The target is a WYL domain-containing protein from Sphingomonas.

Target sequence: MQRICLSVRYNNMDMILAPHMLWTKHGDLHVDAVTVERAGSPPKIFKVGTFKLLGLGNVALTSRTFDPQPEFDPNDPKYAEAPVASVQR

Starting nanobody, numbered sequentially: QVQLAESGGGLVQAGGSLRLSCAASGRTSSLYSMGWFRQAPGKERDFVAGIILKDGKTYYADSVKGRFTITRDNYKNTLYLQMDSLKPEDTAVYYCKGIVVIPSVPIAIAVWGQGTLVTVSS

Computed backbone of the complex, before any changes:
């Protein structure tokens, strides 16, 4: 898996996300990602958040890379139901 | 890339039946789910039925439950919607939607077909 940021539209804002895990919860696709920018500015805290895929618009790959967030654990029990794809390596 | 092509729309009398087809082509191994949506004139696009390809689990909107059946044939790349007991309220353009997992990044995107018109006359 490549470590490439996404540009997205979310809650009427343009955001840059670092996607870490694509997974399902109750049949709905979610992406766990770190917000790198919100409305053109970095957030105060870099943290893995959970986004419903249906809430993300205008998803596109960027040329921007990232390092995986240190606290991210692809083996977290929350992913046990149905992991789909994960950033690794 | 994944391309979706719908067929099977047409004019049918109330109480009649139609079967819609959605042929998927391209990188179809990257499909996670497929489904049907419909849009009546002046209305938003509404969910009709869906299937998760890995486990075959199906979902239906309440308005079509018991009348419509989503299936996928043995060839994996074609989705069907069997529509029975059709009502004038089912008149809409029907769209096939696919959710495609991107091969290199943990994200998925929606892909849509161009739609097929279903008209149900009384």
């Amino acid at each position: 898996m490549q470590r490439i940021c996404l540009s997205v539209r979310y809650n009427n804002m343009d955001m840059i996300l670092a996607p870490h895990m694509l997974w399902t919860k109750h049949g709905d696709l979610h992406v766990d990602a770190v917000t790198v920018e919100r409305a053109g500015s970095p957030p105060k805290i870099f943290k893995v958040g959970t986004f419903k895929l249906l809430g993300l618009g205008n998803v596109a790959l960027t040329s921007r890379t990232f390092d995986p967030q240190p606290e991210f654990d692809p083996n977290d029990p929350k992913y046990a139901e149905a992991p789909v794809a994960s950033v690794q390596r | 890339q994944v391309q979706l092509a719908e067929s099977g729309g047409g004019l049918v009398q109330a109480g009649g039946s139609l079967r819609l087809s959605c042929a998927a082509s391209g990188r179809t191994s990257s499909l996670y789910s497929m489904g049907w949506f419909r849009q009546a004139p002046g209305k938003e696009r509404d969910f009709v039925a869906g299937i998760i390809l890995k486990d075959g689990k199906t979902y239906y909107a309440d308005s079509v439950k018991g009348r419509f059946t989503i299936t996928r044939d043995n060839y994996k790349n074609t989705l069907y919607l069997q529509m029975d007991s059709l009502k004038p309220e089912d008149t809409a353009v029907y769209y096939c939607k696919g959710i495609v997992v991107i091969p290199s990044v943990p994200i998925a995107i929606a892909v849509w077909g161009q739609g097929t018109l279903v008209t149900v006359s009384s």

All structures and binding outcomes here come from computational prediction rather than measurement.

## Design 1: Positions 106 and 107

Problem: In the binder's CDR3 loop, Pro106 rests against target Met1, Pro19, His20, Met21, Ala85 and Ser86, while Ile107 meets target Leu6, Val31 and Leu53. What do p.Pro106Tyr and p.Ile107Val do?

Solution: Predicted binding is far weaker, so the starting nanobody remains the template, our best design so far. No reliable binding pose emerges. Tyrosine may be too bulky, though either substitution could be responsible.

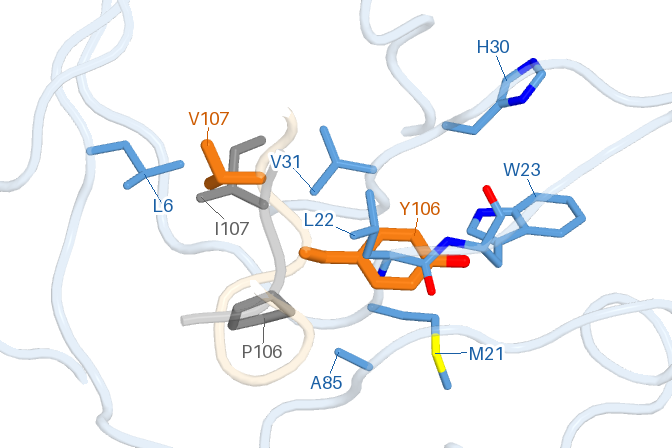
Substitutions p.Pro106Tyr and p.Ile107Val on the template's pose near target Leu6 and Met21, with old side chains gray, new ones orange and target residues blue. The close-ups each come from a single predicted structure, whose polar contacts are dashed; the text goes by what most predictions agree on, which may be fewer bonds.

## Design 2: Positions 105 and 106

Problem: Binder Val105 touches target Pro19 and Leu61, beside Pro106's patch. How do p.Val105Lys and p.Pro106Asn fare?

Solution: The design greatly underperforms the template in silico and cannot be placed confidently. Charged and polar groups probably pay a price for shedding water against this largely hydrophobic surface.

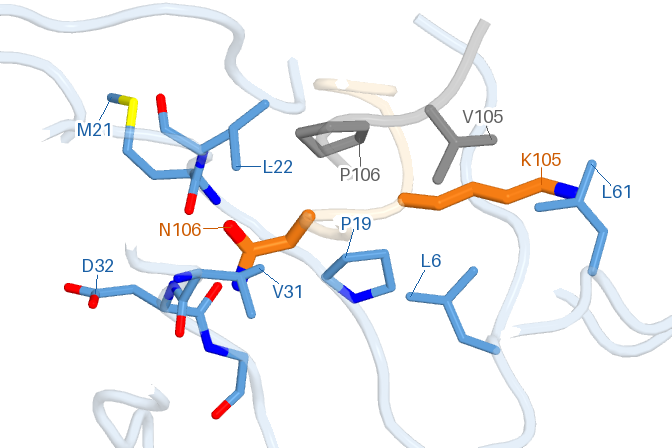
Substitutions p.Val105Lys and p.Pro106Asn on the template's pose, near target Pro19, Met21 and Leu61.

## Design 3: Positions 59 and 108

Problem: Binder Tyr59 grazes target Gly27, and Ala108 brushes target Leu22, Leu29 and Leu53. What follows from p.Tyr59His and p.Ala108Val?

Solution: Predicted affinity is much lower, and the pose is uncertain. Valine may crowd the three leucines, but its effect cannot be separated from histidine's.

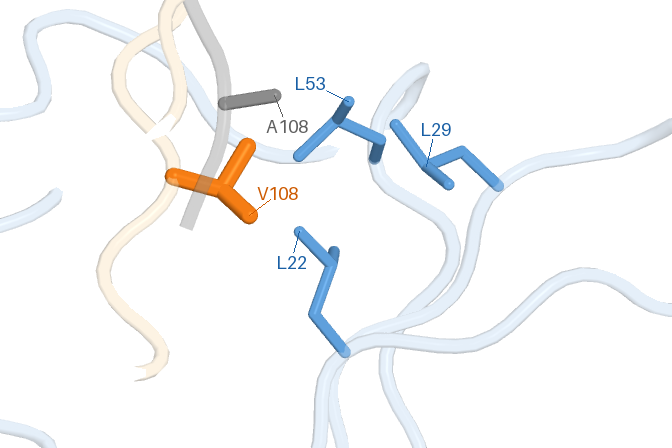
Substitution p.Ala108Val among target Leu22, Leu29 and Leu53.

## Design 4: Positions 103, 105 and 106

Problem: Binder Pro103 skims target Met1, while Val105 and Pro106 share target Pro19. What about p.Pro103Lys, p.Val105Ala and p.Pro106Ile together?

Solution: Predicted binding is stronger, and all three enter the template. Lys103 meets target Ala85, Ala105 makes only light contacts, and Ile106 covers target Pro19 through Leu22, Ser86 and Val87. Binder Tyr32 gains a hydrogen bond to target Gly27's backbone and Ala108 settles against target Leu53, while Ser104 loses its backbone hydrogen bond with target Gln2. Removing two rigid prolines may let the loop reseat.

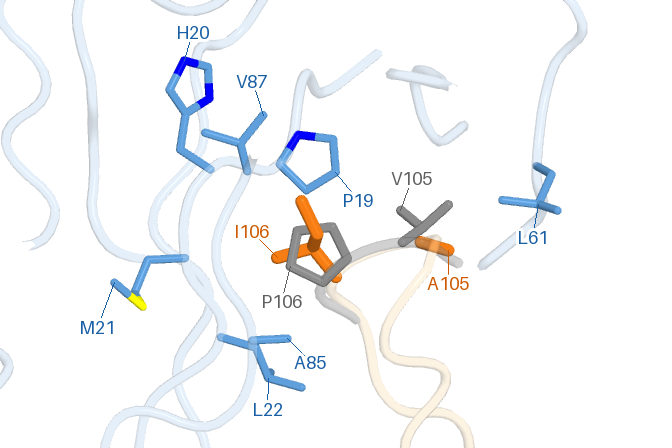
Substitutions p.Val105Ala and p.Pro106Ile beside target Pro19, Leu22 and Leu61.

## Design 5: Positions 52 and 97

Problem: Binder Ile52 and Lys97 just reach target Gly27 and Leu54, respectively. Do p.Ile52Ser and p.Lys97Arg matter?

Solution: Predicted affinity is lower. Arg97 still grazes Leu54, but Ser52 makes no lasting contact. Although binder Ile99 gains target Leu53, Tyr32 loses its hydrogen bond, which a larger hydrophobic residue at 52 may support.

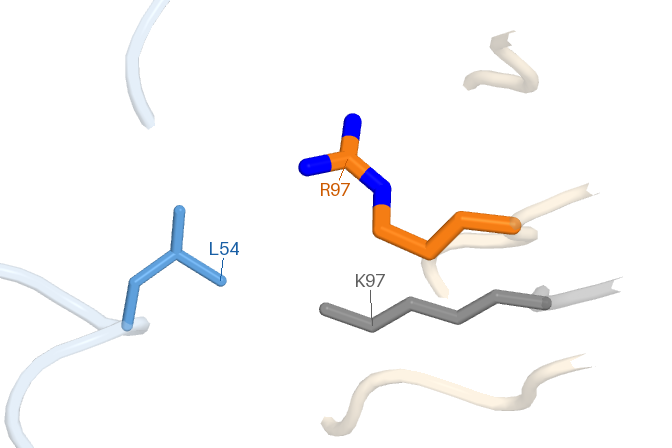
Substitution p.Lys97Arg beside target Leu54.

## Design 6: Positions 52 and 103

Problem: Binder Ile52 brushes target Gly27, and Lys103 lies against target Ala85. What happens with p.Ile52Asn and p.Lys103Val?

Solution: This pair underperforms in silico by a wide margin. Asn52 has no steady partner, and Val103 only skims target Met1 and Ala85. Binder Ala108's packing disappears, as does Tyr32's hydrogen bond, again suggesting that a polar residue at 52 unsettles this region.

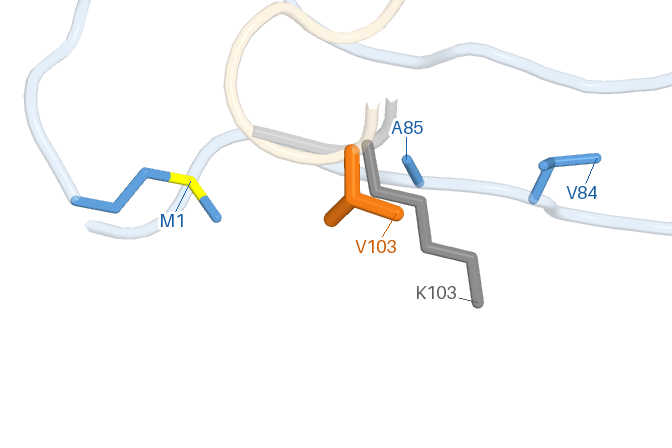
Substitution p.Lys103Val near target Met1, Val84 and Ala85.

## Design 7: Positions 32 and 107

Problem: Besides its hydrogen bond, binder Tyr32 contacts target Thr24 and Leu29. Ile107 sits among target Leu6, Val31, Leu53 and Val59. How do p.Tyr32Thr and p.Ile107Phe compare?

Solution: Predicted binding is much weaker, with no dependable pose. Threonine may lack tyrosine's reach, phenylalanine may overfill the pocket, or both.

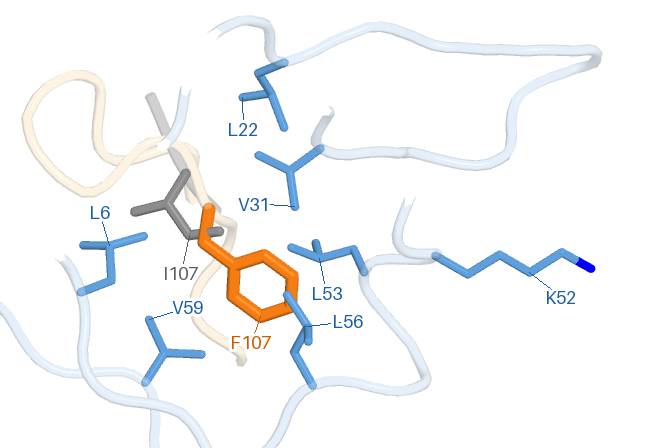
Substitution p.Ile107Phe on the template's pose, among target Leu6, Val31 and Leu53.

## Design 8: Positions 97 and 107

Problem: Binder Lys97 grazes target Leu54, and Ile107 occupies the pocket by target Leu6. What do p.Lys97Arg and p.Ile107Leu bring?

Solution: Predicted affinity is far lower, and placement is unreliable. Leucine branches farther from the backbone than isoleucine and may fit poorly, though Arg97 also appears in the weaker design 5.

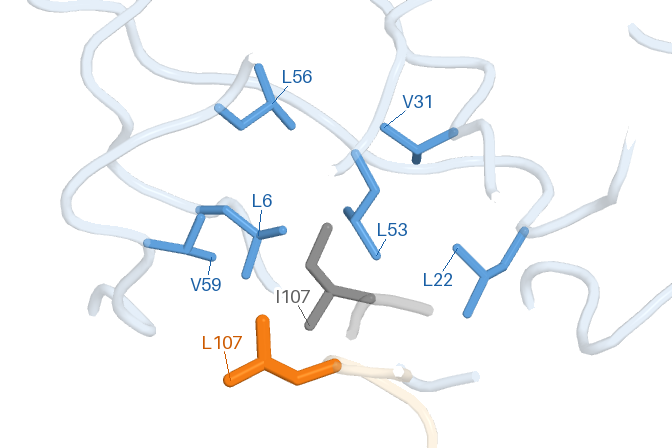
Substitution p.Ile107Leu near target Leu6, Val31 and Val59.

## Design 9: Positions 101 and 106

Problem: Binder Val101 touches target Leu22 and Val84, and Ile106 covers the patch around target Met21. What comes of p.Val101Leu and p.Ile106Trp?

Solution: The design heavily underperforms in silico, without a convincing pose. Tryptophan's double ring plausibly exceeds the available space, although Leu101 may contribute.

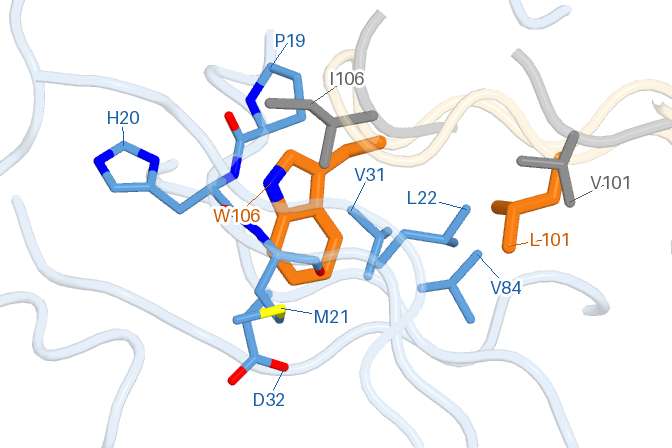
Substitutions p.Val101Leu and p.Ile106Trp on the template's pose, near target Met21, Leu22 and Val84.

## Design 10: Positions 103, 106 and 107

Problem: Binder Lys103, Ile106 and Ile107 contact target Ala85, the Met21 patch and the Leu6 pocket, respectively. What is the effect of p.Lys103Pro, p.Ile106Gly and p.Ile107Thr?

Solution: Predicted binding is far weaker, and the complex is poorly defined. Glycine removes a side chain and adds flexibility, a plausible cause that three simultaneous substitutions cannot establish.

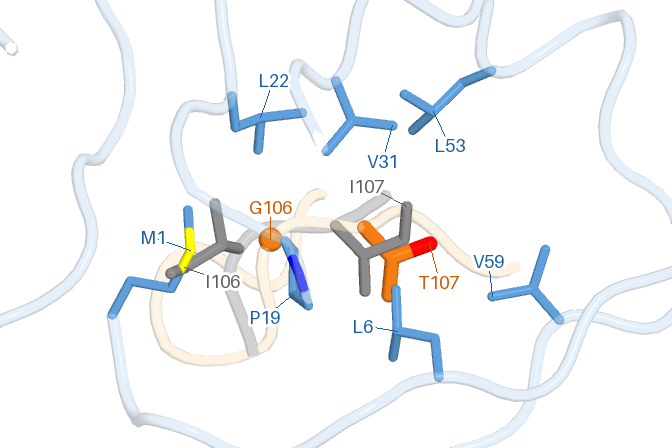
Substitutions p.Ile106Gly and p.Ile107Thr near target Leu6, Pro19 and Leu22.

## Design 11: Positions 104 and 107

Problem: Binder Ser104 lightly touches target Gln2, and Ile107 fills its hydrophobic pocket. How do p.Ser104Glu and p.Ile107Thr perform?

Solution: The design outperforms the template in silico and replaces it. Glu104 grazes target Met1 and Gln2, while Thr107 keeps only target Leu6. Binder Ala105 gains target Leu61, and Val101 loses target Val84. These contacts do not readily explain the gain, though threonine preserves isoleucine's branching at the beta carbon.

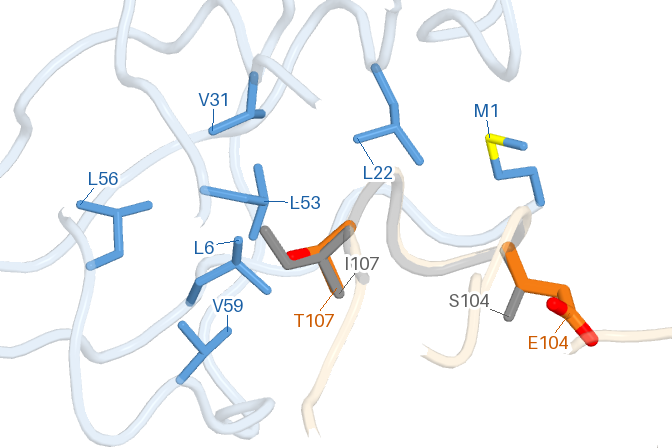
Substitutions p.Ser104Glu and p.Ile107Thr near target Met1, Leu6 and Val31.

## Design 12: Positions 31 and 101

Problem: Binder Leu31 has no steady target contact, and Val101 rests on target Leu22. What changes with p.Leu31Ile and p.Val101Ile?

Solution: Predicted affinity is higher, and both carry forward. Ile31 remains unengaged, Ile101 spans target Leu22 and Val84, and binder Ile52 closes onto target Gly27. Extra hydrophobic reach at 101 is a likely explanation, but is not tested alone.

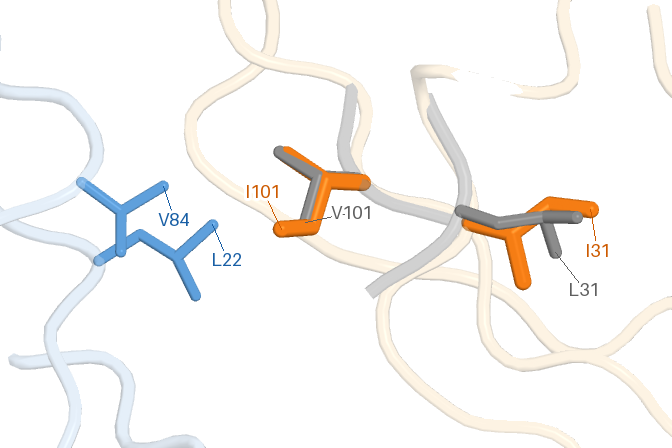
Substitutions p.Leu31Ile and p.Val101Ile, with target Leu22 and Val84.

## Design 13: Positions 99 and 107

Problem: Binder Ile99 skims target Leu29, and Thr107 leans on target Leu6. Where do p.Ile99Leu and p.Thr107Ser lead?

Solution: They lead to much weaker predicted binding. Both new residues keep those contacts, though binder Ile52 loses its packing against target Gly27. Threonine's methyl group may matter for fit or loop shape, but the contacts leave this open.

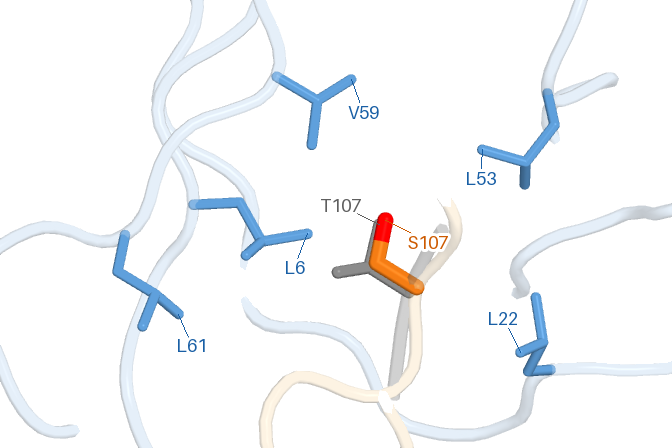
Substitution p.Thr107Ser near target Leu6, Leu53 and Val59.

## Design 14: Positions 104 and 106

Problem: Binder Glu104 brushes target Gln2, and Ile106 now contacts target Pro19, Met21, Leu22, Ser86 and Val87. What about p.Glu104Gln and p.Ile106Met?

Solution: Predicted affinity is much lower. Gln104 makes a backbone hydrogen bond with Gln2, while Met106 trades target Met21 and Leu22 for His20 and Ala85. Flexible methionine may fit less snugly, and losing the negative charge could also matter.

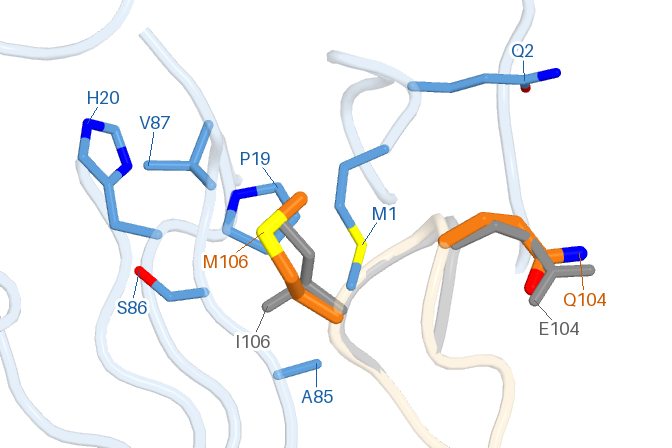
Substitutions p.Glu104Gln and p.Ile106Met near target Gln2, His20 and Ala85.

## Design 15: Positions 52 and 106

Problem: Binder Ile52 rests on target Gly27, and Ile106 on the target's Met21 patch. How do p.Ile52Leu and p.Ile106Val fare?

Solution: Stronger predicted binding makes this the new template. Leu52 keeps Gly27, and Val106 exchanges target Val87 for His20 while retaining the rest. A shorter branched side chain may sit more comfortably here.

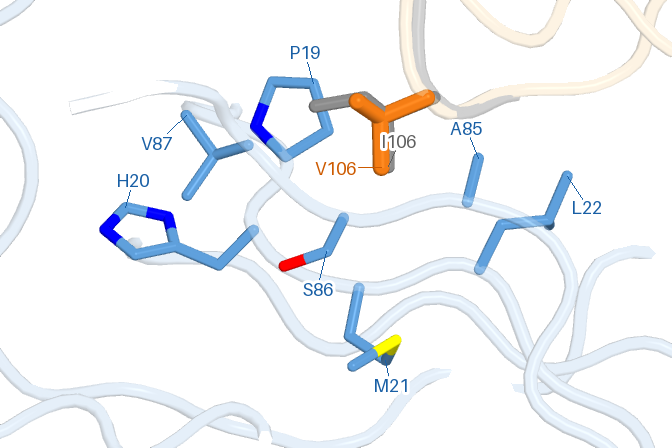
Substitution p.Ile106Val beside target His20, Met21 and Leu22.

## Design 16: Positions 106 and 108

Problem: Binder Val106 covers target Pro19 through Leu22 and Ser86, and Ala108 meets target Leu53. What do p.Val106Thr and p.Ala108Asn do?

Solution: The pair greatly underperforms in silico, leaving no trustworthy pose. Both bring polar groups to mostly hydrophobic surroundings, probably without adequate hydrogen-bond partners.

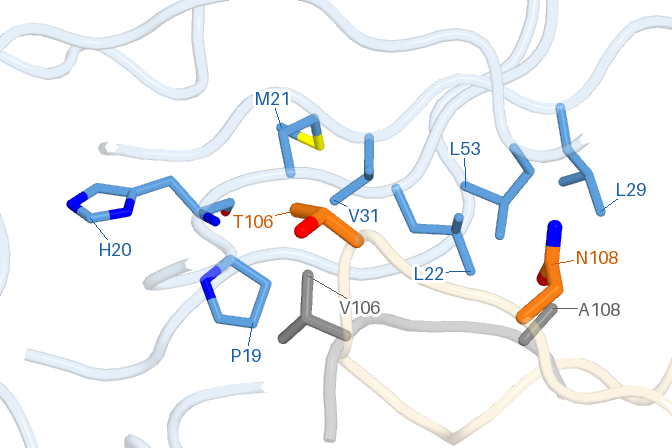
Substitutions p.Val106Thr and p.Ala108Asn on the template's pose, near target Met21, Leu22 and Leu53.

## Design 17: Positions 52 and 99

Problem: Binder Leu52 lies against target Gly27, and Ile99 grazes target Leu29. What follows from p.Leu52Ile and p.Ile99Leu?

Solution: Predicted affinity is essentially unchanged, so the template stays. Both contacts persist. Unless the effects cancel, this points to Ser107 behind design 13's loss and Val106 behind design 15's gain.

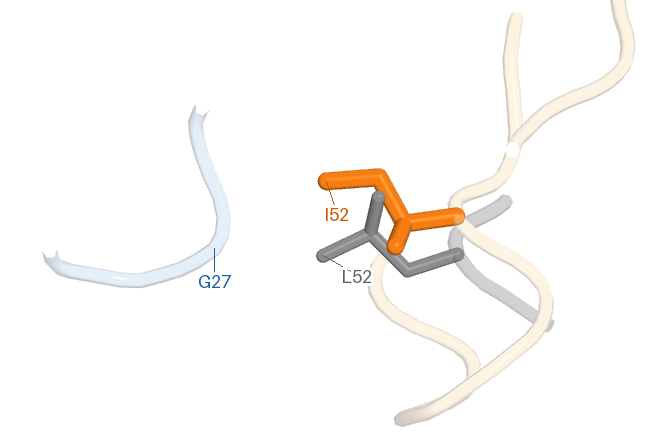
Substitution p.Leu52Ile beside target Gly27.

## Design 18: Positions 103 and 106

Problem: Binder Lys103 touches target Ala85, and Val106 holds the target's Met21 patch. How do p.Lys103Glu and p.Val106Pro compare?

Solution: Predicted binding is far weaker. Glu103 keeps Ala85, while Pro106 gains target Ala85 and Val87 but loses Leu22. Binder Ala105 and Ile109 lose their packing against target Leu61 and Val59. Proline may distort the loop, though the charge reversal could contribute.

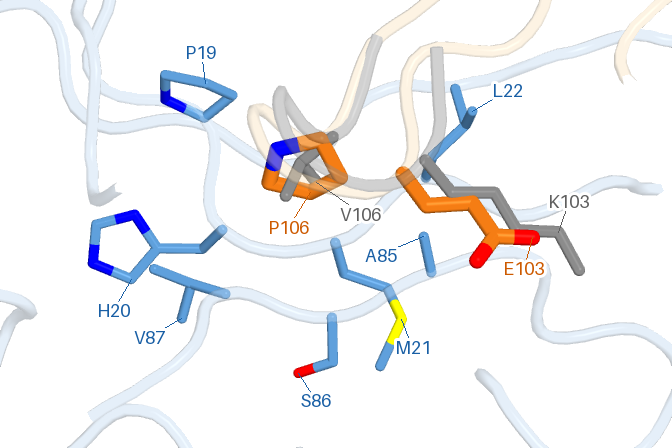
Substitutions p.Lys103Glu and p.Val106Pro near target Met21, Leu22 and Ala85.

## What the predictions favor

Design 15 is the overall best, with far higher predicted affinity than the start. It carries p.Leu31Ile, p.Ile52Leu, p.Val101Ile, p.Pro103Lys, p.Ser104Glu, p.Val105Ala, p.Pro106Val and p.Ile107Thr.

Final sequence: QVQLAESGGGLVQAGGSLRLSCAASGRTSSIYSMGWFRQAPGKERDFVAGILLKDGKTYYADSVKGRFTITRDNYKNTLYLQMDSLKPEDTAVYYCKGIVIIKEAVTAIAVWGQGTLVTVSS

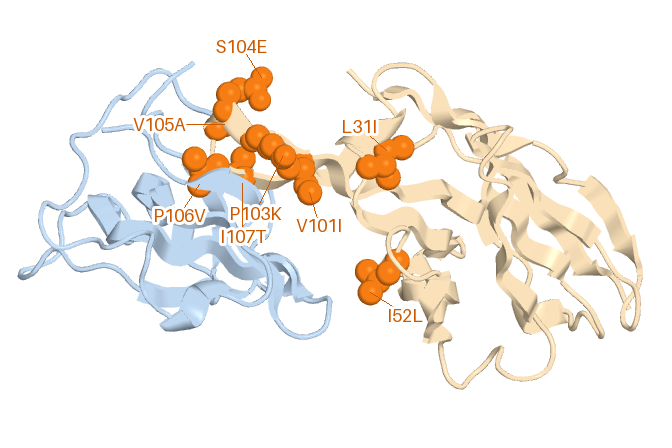
The final complex, with the target pale blue, the binder pale orange and side chains that differ from the start as orange spheres.

The predictions favor a CDR3 that lays compact side chains on a largely hydrophobic surface. Its center prefers beta-branched residues: valine or isoleucine at 106, against target Pro19 through Leu22, and threonine or isoleucine at 107, against target Leu6. Around them, binder Ile101 bridges target Leu22 and Val84, while Ala105, Ala108 and Ile109 meet target Leu61, Leu53 and Val59, respectively. Charge is accommodated at binder Lys103 and Glu104. Outside CDR3, the favored designs keep Tyr32 and either leucine or isoleucine at 52, both engaging target Gly27.

Because substitutions always come in groups, individual preferences remain inferences. Still, the predictions argue against aromatic residues at 106 or 107; glycine, proline, methionine or polar residues at 106; leucine or serine at 107; larger residues at 108; and polar ones at 52.